# Nanobody variants against a Desulfobacterales ferredoxin subunit

The target is the nitrite reductase/ring-hydroxylating ferredoxin subunit from Desulfobacterales.

Target sequence: MKIFKRIFGICETKSPENPDCWRYLSERAELELSKVPELKERGTAIRLEGKGLPNRVLVVHGSDDEFYAFENKCTHFGRRLDPLSGQQRIQCCSLGKSTFDYAGTNVSGTAKEPIKSFPVEKRNGALIIELT

Starting nanobody, numbered sequentially: EVQLLESGGGEVQPGGSLRLSCAASGFTISNNNMSWYRQAPGKQREWVSTIKPDGRTFYAESVKGRFTISRDNAKNTLYLQMSSLRAEDTAVYYCATLMRPSSPSPLGFAEYWGQGTLVTVKP

A model of the two together, with the target as the first chain:
């Protein structure tokens, strides 16, 4: 990641190209996997924002072939996060590089508190993310 | 009363082998993702390997080809066979599972960890 992006806390993870791949309804985000090729490979991620969503959400396809969802808000200064491919970690895009495992536990960097995670269930080719 | 109890750690020469065991109680390991993690002194905890209910296995790049995760469903026990051990493999090894809670939780999966077993690869 370029140093200028880190100064401004700019991440590489993007929203899905197909905005119709997901919706927010009844405290759940529902994501149709066949409509989001960006999340197909292990180690990839997307961010979900808007559509009445109460939190910024980072969705990660883990190296263990599981899907994880986190509040896309670092517990230090609220910057967004990127996955560290192959390491089963997410990292704040700031200079502090606060890093968290997929349980949400801080493993390095300036943040001291865990990051909020959301339950994810894969059902019939969709991800159901509970945003209670 | 989920419990995970690791054993099999010890001292070994470089290039040697060890098999770690994790006896599980309070749940069925074959129905859950089961993982090994490790933490070297003064370093971050890192993911090592996962076996899924369907039997597929996944490994961190640093151990791929040297470590094999497996399980014995009848004994409800998870294993990590470690071969070609190197000094950088020295760490406390933990077995773990992330389980979906039986009721809704704002924190996502419940984490369960063993106490760890120490592996020391001599210089």
């Amino acid at each position: 990641m370029k140093i200028f992006k880190r100064i401004f806390g700019i991440c590489e993870t993007k929203s899905p190209e197909n905005p119709d791949c997901w919706r927010y309804l009844s405290e759940r985000a529902e994501l149709e996997l066949s409509k989001v090729p960006e999340l197909k490979e292990r180690g990839t991620a997307i961010r979900l924002e808007g559509k009445g969503l109460p939190n910024r959400v980072l969705v990660v396809h883990g190296s263990d072939d599981e899907f994880y969802a986190f509040e896309n808000k670092c517990t230090h200064f609220g910057r967004r996060l990127d996955p560290l491919s192959g390491q089963q970690r997410i990292q704040c895009c700031s200079l502090g590089k606060s890093t968290f495992d997929y349980a949400g536990t801080n493993v390095s960097g300036t943040a001291k508190e865990p990051i909020k995670s959301f339950p994810v269930e894969k059902r019939n080719g969709a991800l159901i993310i509970e945003l209670t | 009363e989920v419990q995970l109890l690791e054993s099999g750690g010890g001292e070994v020469q470089p290039g040697g082998s060890l098999r770690l065991s994790c006896a599980a109680s309070g749940f069925t390991i074959s129905n859950n993702n089961m993982s090994w993690y490790r933490q070297a002194p003064g370093k971050q905890r890192e993911w090592v390997s996962t076996i899924k209910p369907d039997g597929r296995t996944f490994y961190a790049e640093s151990v791929k080809g040297r470590f094999t995760i497996s399980r014995d469903n009848a004994k409800n026990t998870l294993y990590l066979q470690m071969s070609s051990l190197r000094a950088e493999d020295t760490a406390v090894y933990y077995c773990a599972t992330l389980m979906r809670p039986s009721s809704p939780s704002p924190l996502g999966f419940a984490e369960y960890w063993g106490q760890g077993t120490l592996v020391t690869v001599k210089p």

Every structure and binding effect described here is a computational prediction, not a measurement.

## Round 1: p.Asn33Leu and p.Thr50Leu

The binder's Asn33 (CDR1) hydrogen-bonds to target Glu66, and its Thr50 (CDR2) rests against target Asp64. With leucine at both positions, predicted binding is far worse, and no reliable pose emerges. Nonpolar groups may suit this acidic patch poorly, but neither change is tested alone.

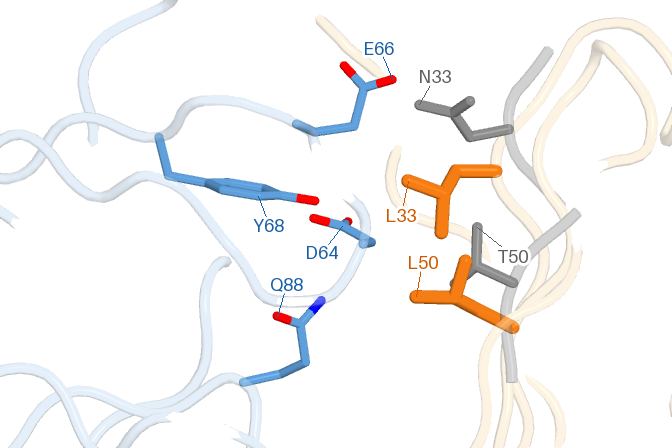
Changes p.Asn33Leu and p.Thr50Leu near target Asp64 and Glu66, with old side chains gray, new ones orange and target residues blue. Only one of the repeated predictions is pictured each time, with dashes for its possible hydrogen bonds; a bond that most other predictions lack is treated as absent in the text.

## Round 2: p.Phe58Asn

Phe58 in CDR2 lies against target Arg42, Asp64 and Asp65. The modelled interface deteriorates sharply with asparagine. The binder's placement becomes uncertain, possibly because a small amide cannot replace the ring's nonpolar surface.

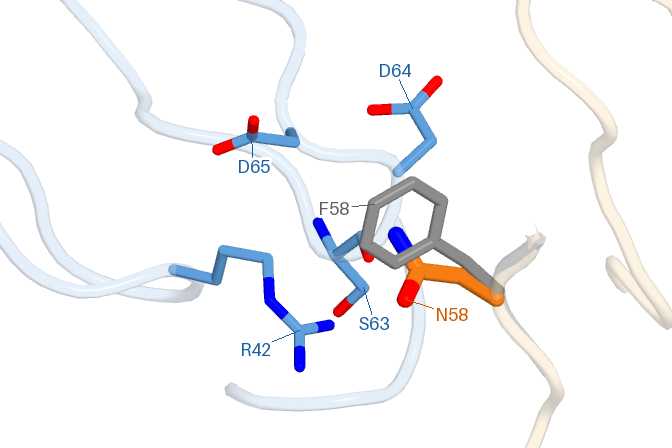
Change p.Phe58Asn, overlaid on the earlier pose, with target Arg42, Asp64 and Asp65.

## Round 3: p.Pro106Asp

Pro106 in CDR3 only grazes target Lys116. The predicted effect of aspartate is strongly negative, leaving no dependable pose. So slight a contact does not explain this, though proline may help shape the loop.

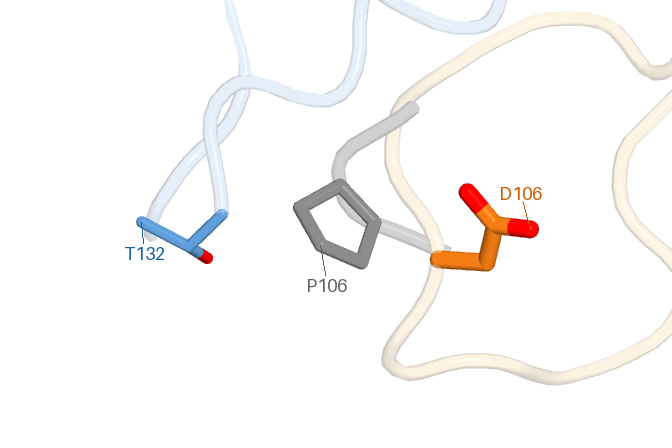
Change p.Pro106Asp with target Thr132.

## Round 4: p.Arg100His

Arg100 in CDR3 makes marginal contact with target Val120. The histidine variant is predicted to bind more weakly and cannot be placed with confidence. Losing positive charge near an acidic surface may contribute.

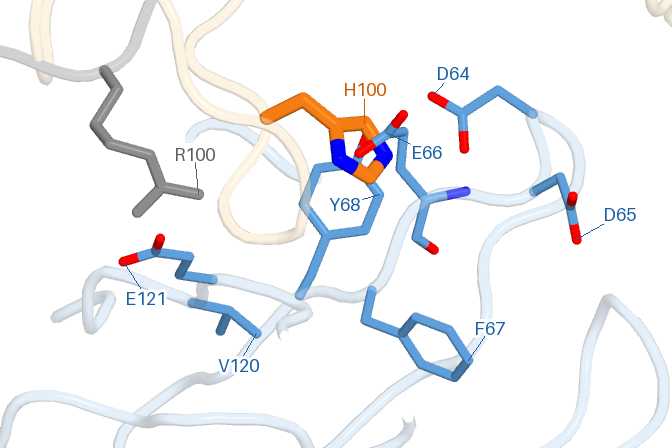
Change p.Arg100His, overlaid on the earlier pose, with target Glu66, Tyr68 and Val120.

## Round 5: p.Ser105Glu

Ser105 in CDR3 has no consistent contact with the target. With glutamate, predicted binding is much worse and the pose is unresolved. The contacts offer no explanation.

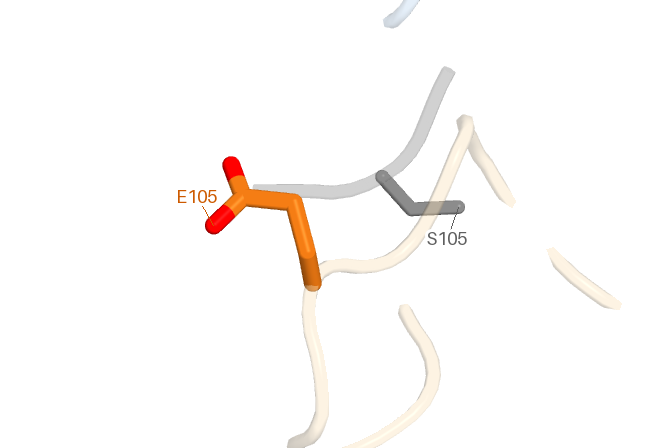
Change p.Ser105Glu, overlaid on the earlier pose, with no target residue near enough to draw.

## Round 6: p.Arg56Leu and p.Ser105Asp

Arg56 in CDR2 forms a salt bridge with target Asp65, while binder Ser105 has no steady partner. The modelled interface deteriorates greatly, with no trustworthy pose. Removing the bridge may hurt, but an acid at position 105 is enough for a large loss in round 5. The starting design remains the current lead.

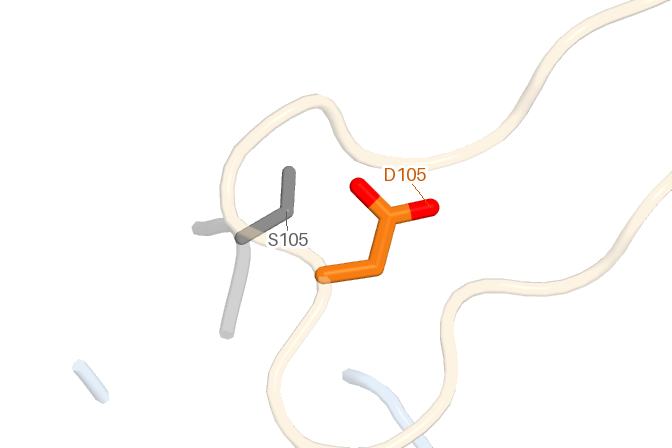
Change p.Ser105Asp, with no target residue near enough to draw.

## Round 7: p.Leu107Gly and p.Glu111Phe

In CDR3, Leu107 lacks a stable contact, and Glu111 touches target Ala103 while sitting near the similarly charged target Asp101. This variant is predicted to bind far more tightly and becomes the current lead.

Phe111 lies against target Asp101 and Ala103, and Gly107 brushes target Ala103 and Pro114 through Ser117. Binder Leu98 gains contact with target Tyr102, although binder Arg45 loses its salt bridge to Asp101. Relief of charge repulsion and a more flexible loop are both plausible, but their contributions cannot be separated.

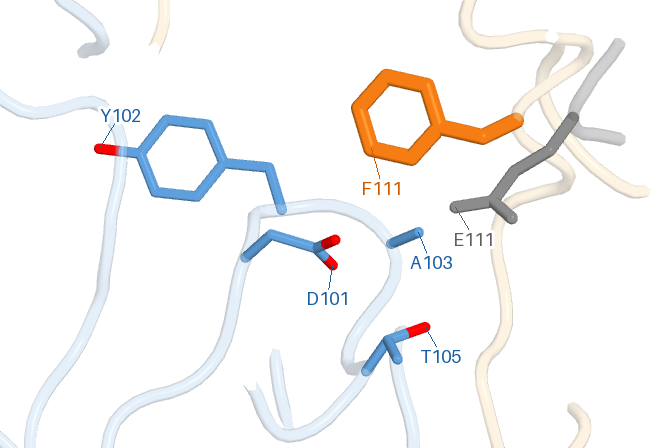
Change p.Glu111Phe with target Asp101, Tyr102 and Ala103.

## Round 8: p.Phe58Val

Binder Phe58 covers target Arg42, Asp64 and Asp65. With valine the modelled interface improves, and the change is kept.

Val58 retains the Arg42 and Asp64 contacts as the pose shifts. Binder framework residues Tyr37, Gln44 and Trp47 gain contacts with target Gln88, Gln87 and Asp64, respectively. Hydrogen bonds from binder Gln44 to target Ser108 and from binder Arg45 to target Arg89 disappear, as does binder Phe111's contact with target Ala103. Given the asparagine result, a side chain that is smaller yet still nonpolar seems to let the framework settle differently.

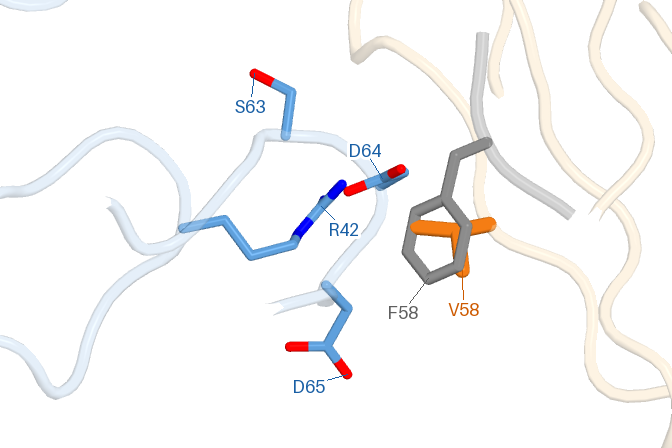
Change p.Phe58Val with target Arg42, Asp64 and Asp65.

## Round 9: p.Gly108Ile

Gly108 in CDR3 makes no persistent target contact. The predicted effect of isoleucine is positive, and it joins the current lead. Ile108 reaches target Pro119, whose ring probably offers useful hydrophobic contact.

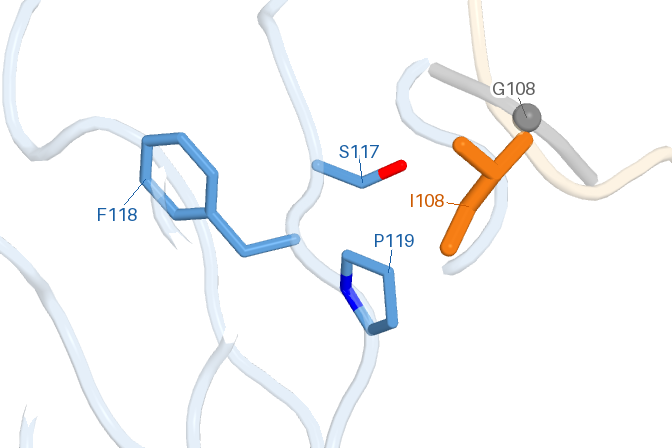
Change p.Gly108Ile with target Ser117, Phe118 and Pro119.

## Round 10: p.Val58Phe

Binder Val58 touches target Arg42 and Asp64. Restoring phenylalanine weakens predicted binding. The pose shifts, the target Asp65 contact and the hydrogen bonds lost in round 8 return, and binder Arg100 pairs with target Glu66. However, binder Tyr37, Gln44 and Trp47 lose contacts with target Gly86 through Gln88, which suggests that these matter more.

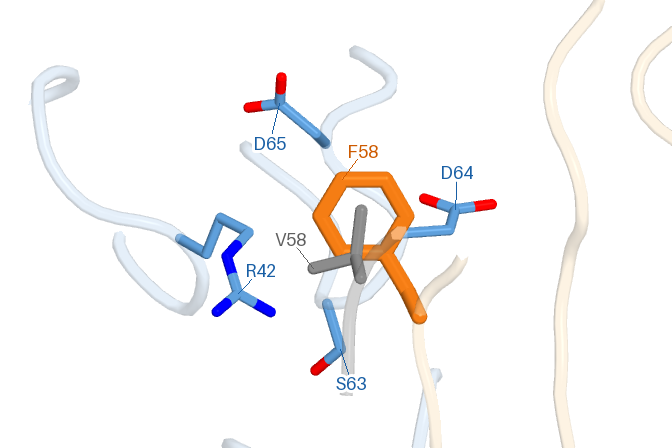
Change p.Val58Phe with target Arg42, Asp64 and Asp65.

## Round 11: p.Val58Glu and p.Pro106Phe

Binder Val58 meets target Arg42 and Asp64, and binder Pro106 now rests on target Pro114. The pair of changes makes predicted binding far worse, and no credible pose remains. Glutamate may repel Asp64, and losing proline may disturb CDR3; either could be responsible.

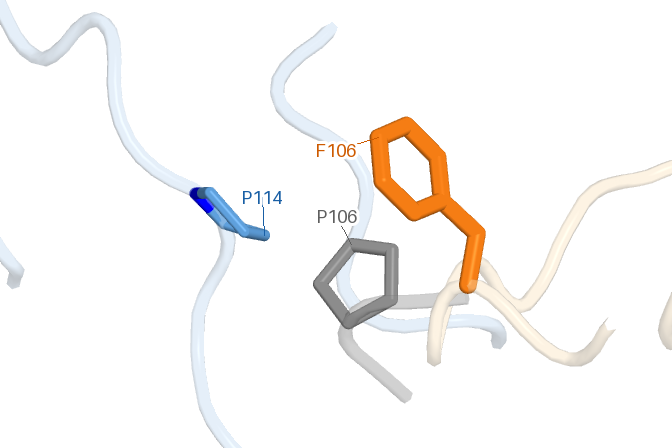
Change p.Pro106Phe, overlaid on the earlier pose, with target Pro114.

## Round 12: p.Lys52Asn and p.Tyr59Gln

In CDR2, Lys52 hydrogen-bonds to the backbone of target Asp64 and Asp65 and forms salt bridges with Asp65 and Glu66. Binder Tyr59 skims target Arg42. The predicted effect is strongly negative, with the binder's position undetermined. Asparagine lacks lysine's reach and charge, a likely cause, although p.Tyr59Gln may contribute.

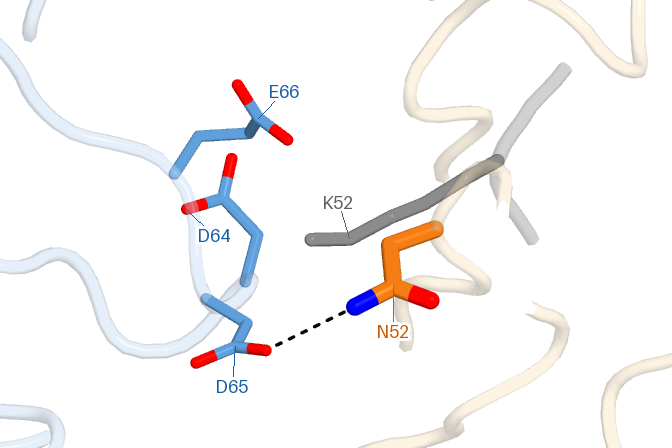
Change p.Lys52Asn with target Asp64, Asp65 and Glu66.

## Round 13: p.Lys52Leu and p.Phe109Ser

Binder Lys52 engages the same acidic loop, while Phe109 in CDR3 lightly touches target Ala103. The modelled interface deteriorates severely.

Leu52 merely rests against target Glu66, and Ser109 contacts target Ala103 and hydrogen-bonds to target Ser117. The shifted pose brings binder Arg100 onto target Glu66 through Tyr68 but sheds framework contacts with target Gly86 through Gln88. Losing lysine's polar network probably matters, though this pairing does not isolate it.

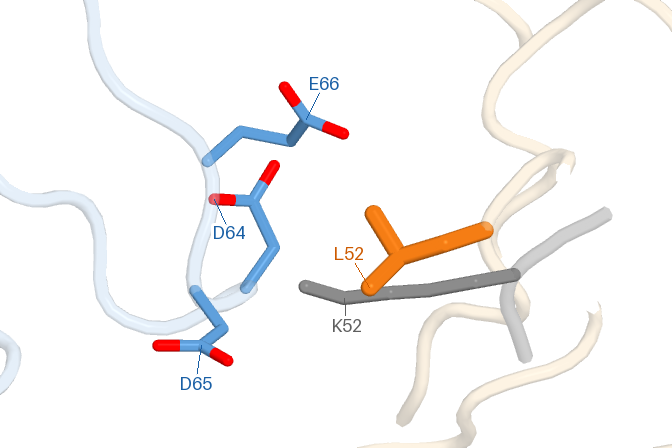
Change p.Lys52Leu with target Asp64, Asp65 and Glu66.

## Round 14: p.Lys52Arg

Binder Lys52 contacts both backbone and side chains across target Asp64 through Glu66. The arginine variant is predicted to bind much more weakly. Arg52 keeps only the Asp65 backbone bond and the Glu66 salt bridge, and binder Ile108 leaves target Pro119. Charge alone appears insufficient: lysine's compact tip may fit this loop better than a broad guanidinium group.

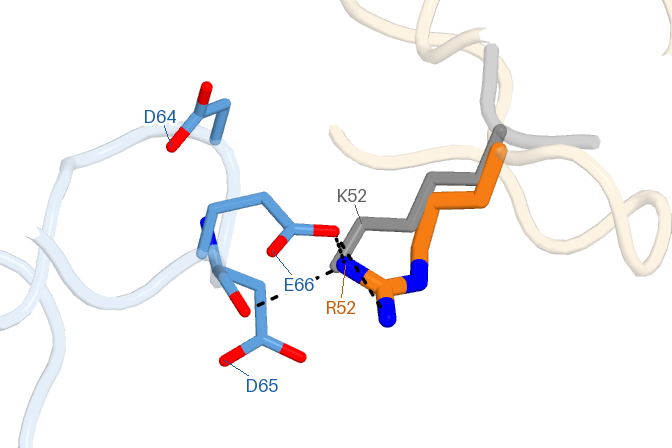
Change p.Lys52Arg with target Asp64, Asp65 and Glu66.

## Round 15: p.Phe111Leu

Phe111 in CDR3 now lies against target Asp101 and Tyr102. Leucine is predicted to bind better and is carried forward.

Leu111 touches only Asp101, while binder Arg100 gains contacts with target Glu66, Phe67 and Tyr68. Binder Lys52 loses its salt bridge to target Asp65, and binder Ile108 parts from target Pro119. The smaller side chain may allow CDR3 to rearrange for a net gain.

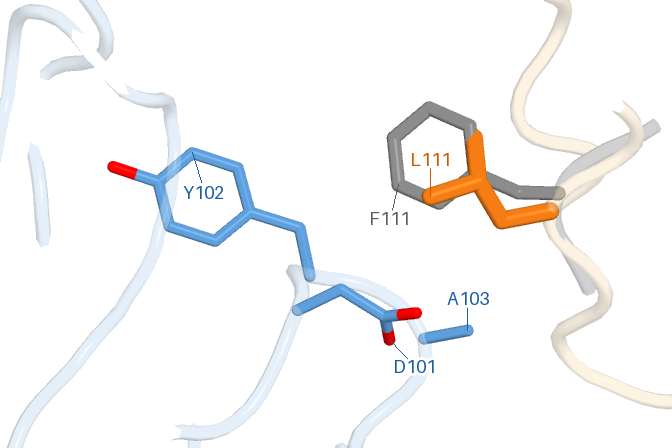
Change p.Phe111Leu with target Asp101, Tyr102 and Ala103.

## Round 16: p.Arg100Asn

Binder Arg100 now holds the target through a salt bridge to Glu66, a hydrogen bond to the Phe67 backbone and packing against Tyr68. The predicted effect of asparagine is negative. Asn100 just grazes target Pro119, presumably lacking the length and charge to sustain those interactions.

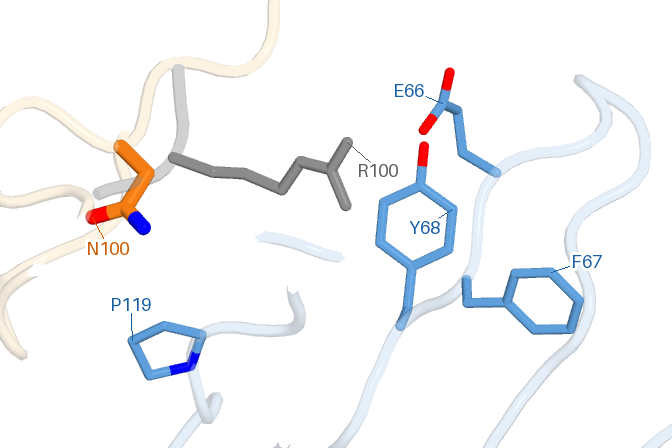
Change p.Arg100Asn with target Glu66, Phe67, Tyr68 and Pro119.

## Round 17: p.Val58Phe and p.Leu111Gln

Binder Val58 contacts target Arg42 and Asp64, and binder Leu111 contacts target Asp101. Predicted binding falls far below that of the current lead.

Phe58 adds target Asp65, while Gln111 hydrogen-bonds to target Asp101 and touches target Ala103. The pose shifts, and binder Tyr37 and Gln44 lose their contacts with target Gln88 and Gln87. This echoes round 10 and suggests a role for phenylalanine, but glutamine's share is unknown.

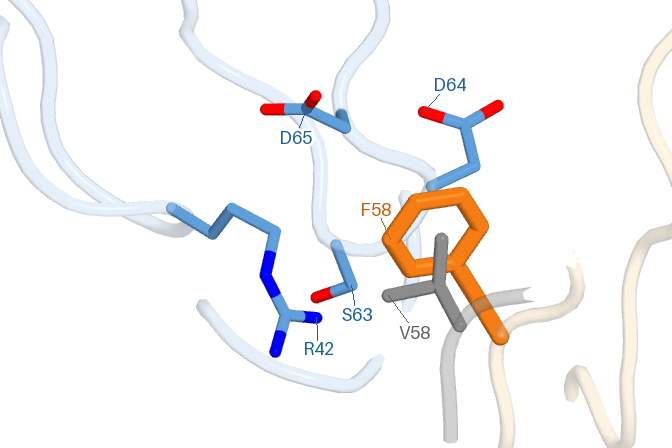
Change p.Val58Phe with target Arg42, Asp64 and Asp65.

## Round 18: p.Phe109Trp

Phe109 in CDR3 now nestles against target Ala103, Ser117, Phe118 and Pro119. The modelled interface deteriorates with tryptophan. Trp109 retains only Ala103 and Ser117, and binder Arg100 loses its hold on target Phe67 and Tyr68. The larger ring may fit poorly and displace the loop.

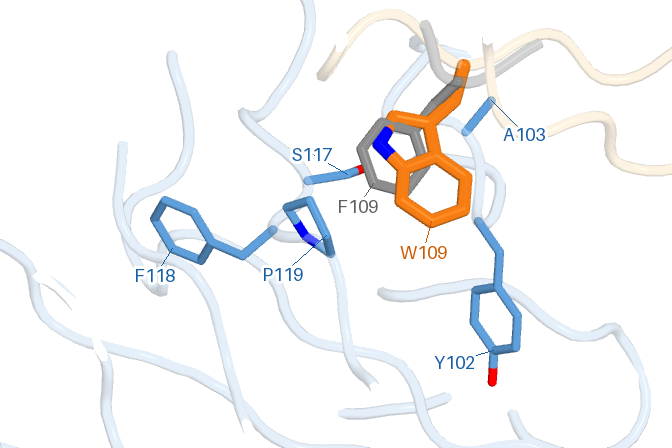
Change p.Phe109Trp with target Ala103, Ser117, Phe118 and Pro119.

## Combined changes: p.Phe58Val, p.Leu107Gly, p.Gly108Ile and p.Glu111Leu

The best design comes from round 15. It has a confidently modelled interface and is predicted to bind far better than the starting nanobody.

Final sequence: EVQLLESGGGEVQPGGSLRLSCAASGFTISNNNMSWYRQAPGKQREWVSTIKPDGRTVYAESVKGRFTISRDNAKNTLYLQMSSLRAEDTAVYYCATLMRPSSPSPGIFALYWGQGTLVTVKP

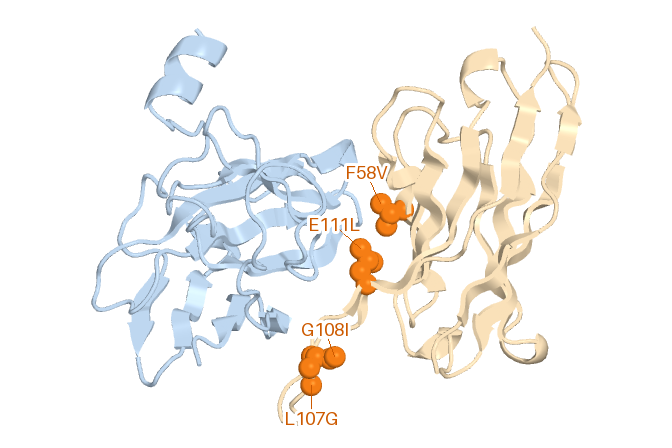
The final complex, with the target pale blue, the binder pale orange and side chains that differ from the start as orange spheres.

## What the predictions favor

At the target's acidic Asp64–Glu66 loop, the predictions favor well-placed positive charges: lysine specifically at binder position 52 and arginine at 100. Binder Asn33, Thr50 and Arg56 also contact this loop, although none is changed alone. Compact, nonpolar valine is preferred at 58, apparently letting the framework meet target Gly86 through Gln88.

In CDR3, they favor phenylalanine over tryptophan at 109, against target Ala103 and Ser117 through Pro119, and leucine at 111, beside target Asp101. Binder Gly107 and Ile108 are retained, though the former is never tested alone and the latter's contact does not persist.

The predictions argue against replacing binder Lys52 or Pro106, placing an acid at 105, or putting polar or bulky side chains at 58. Added hydrogen bonds do not by themselves signal better predicted binding when framework packing is lost.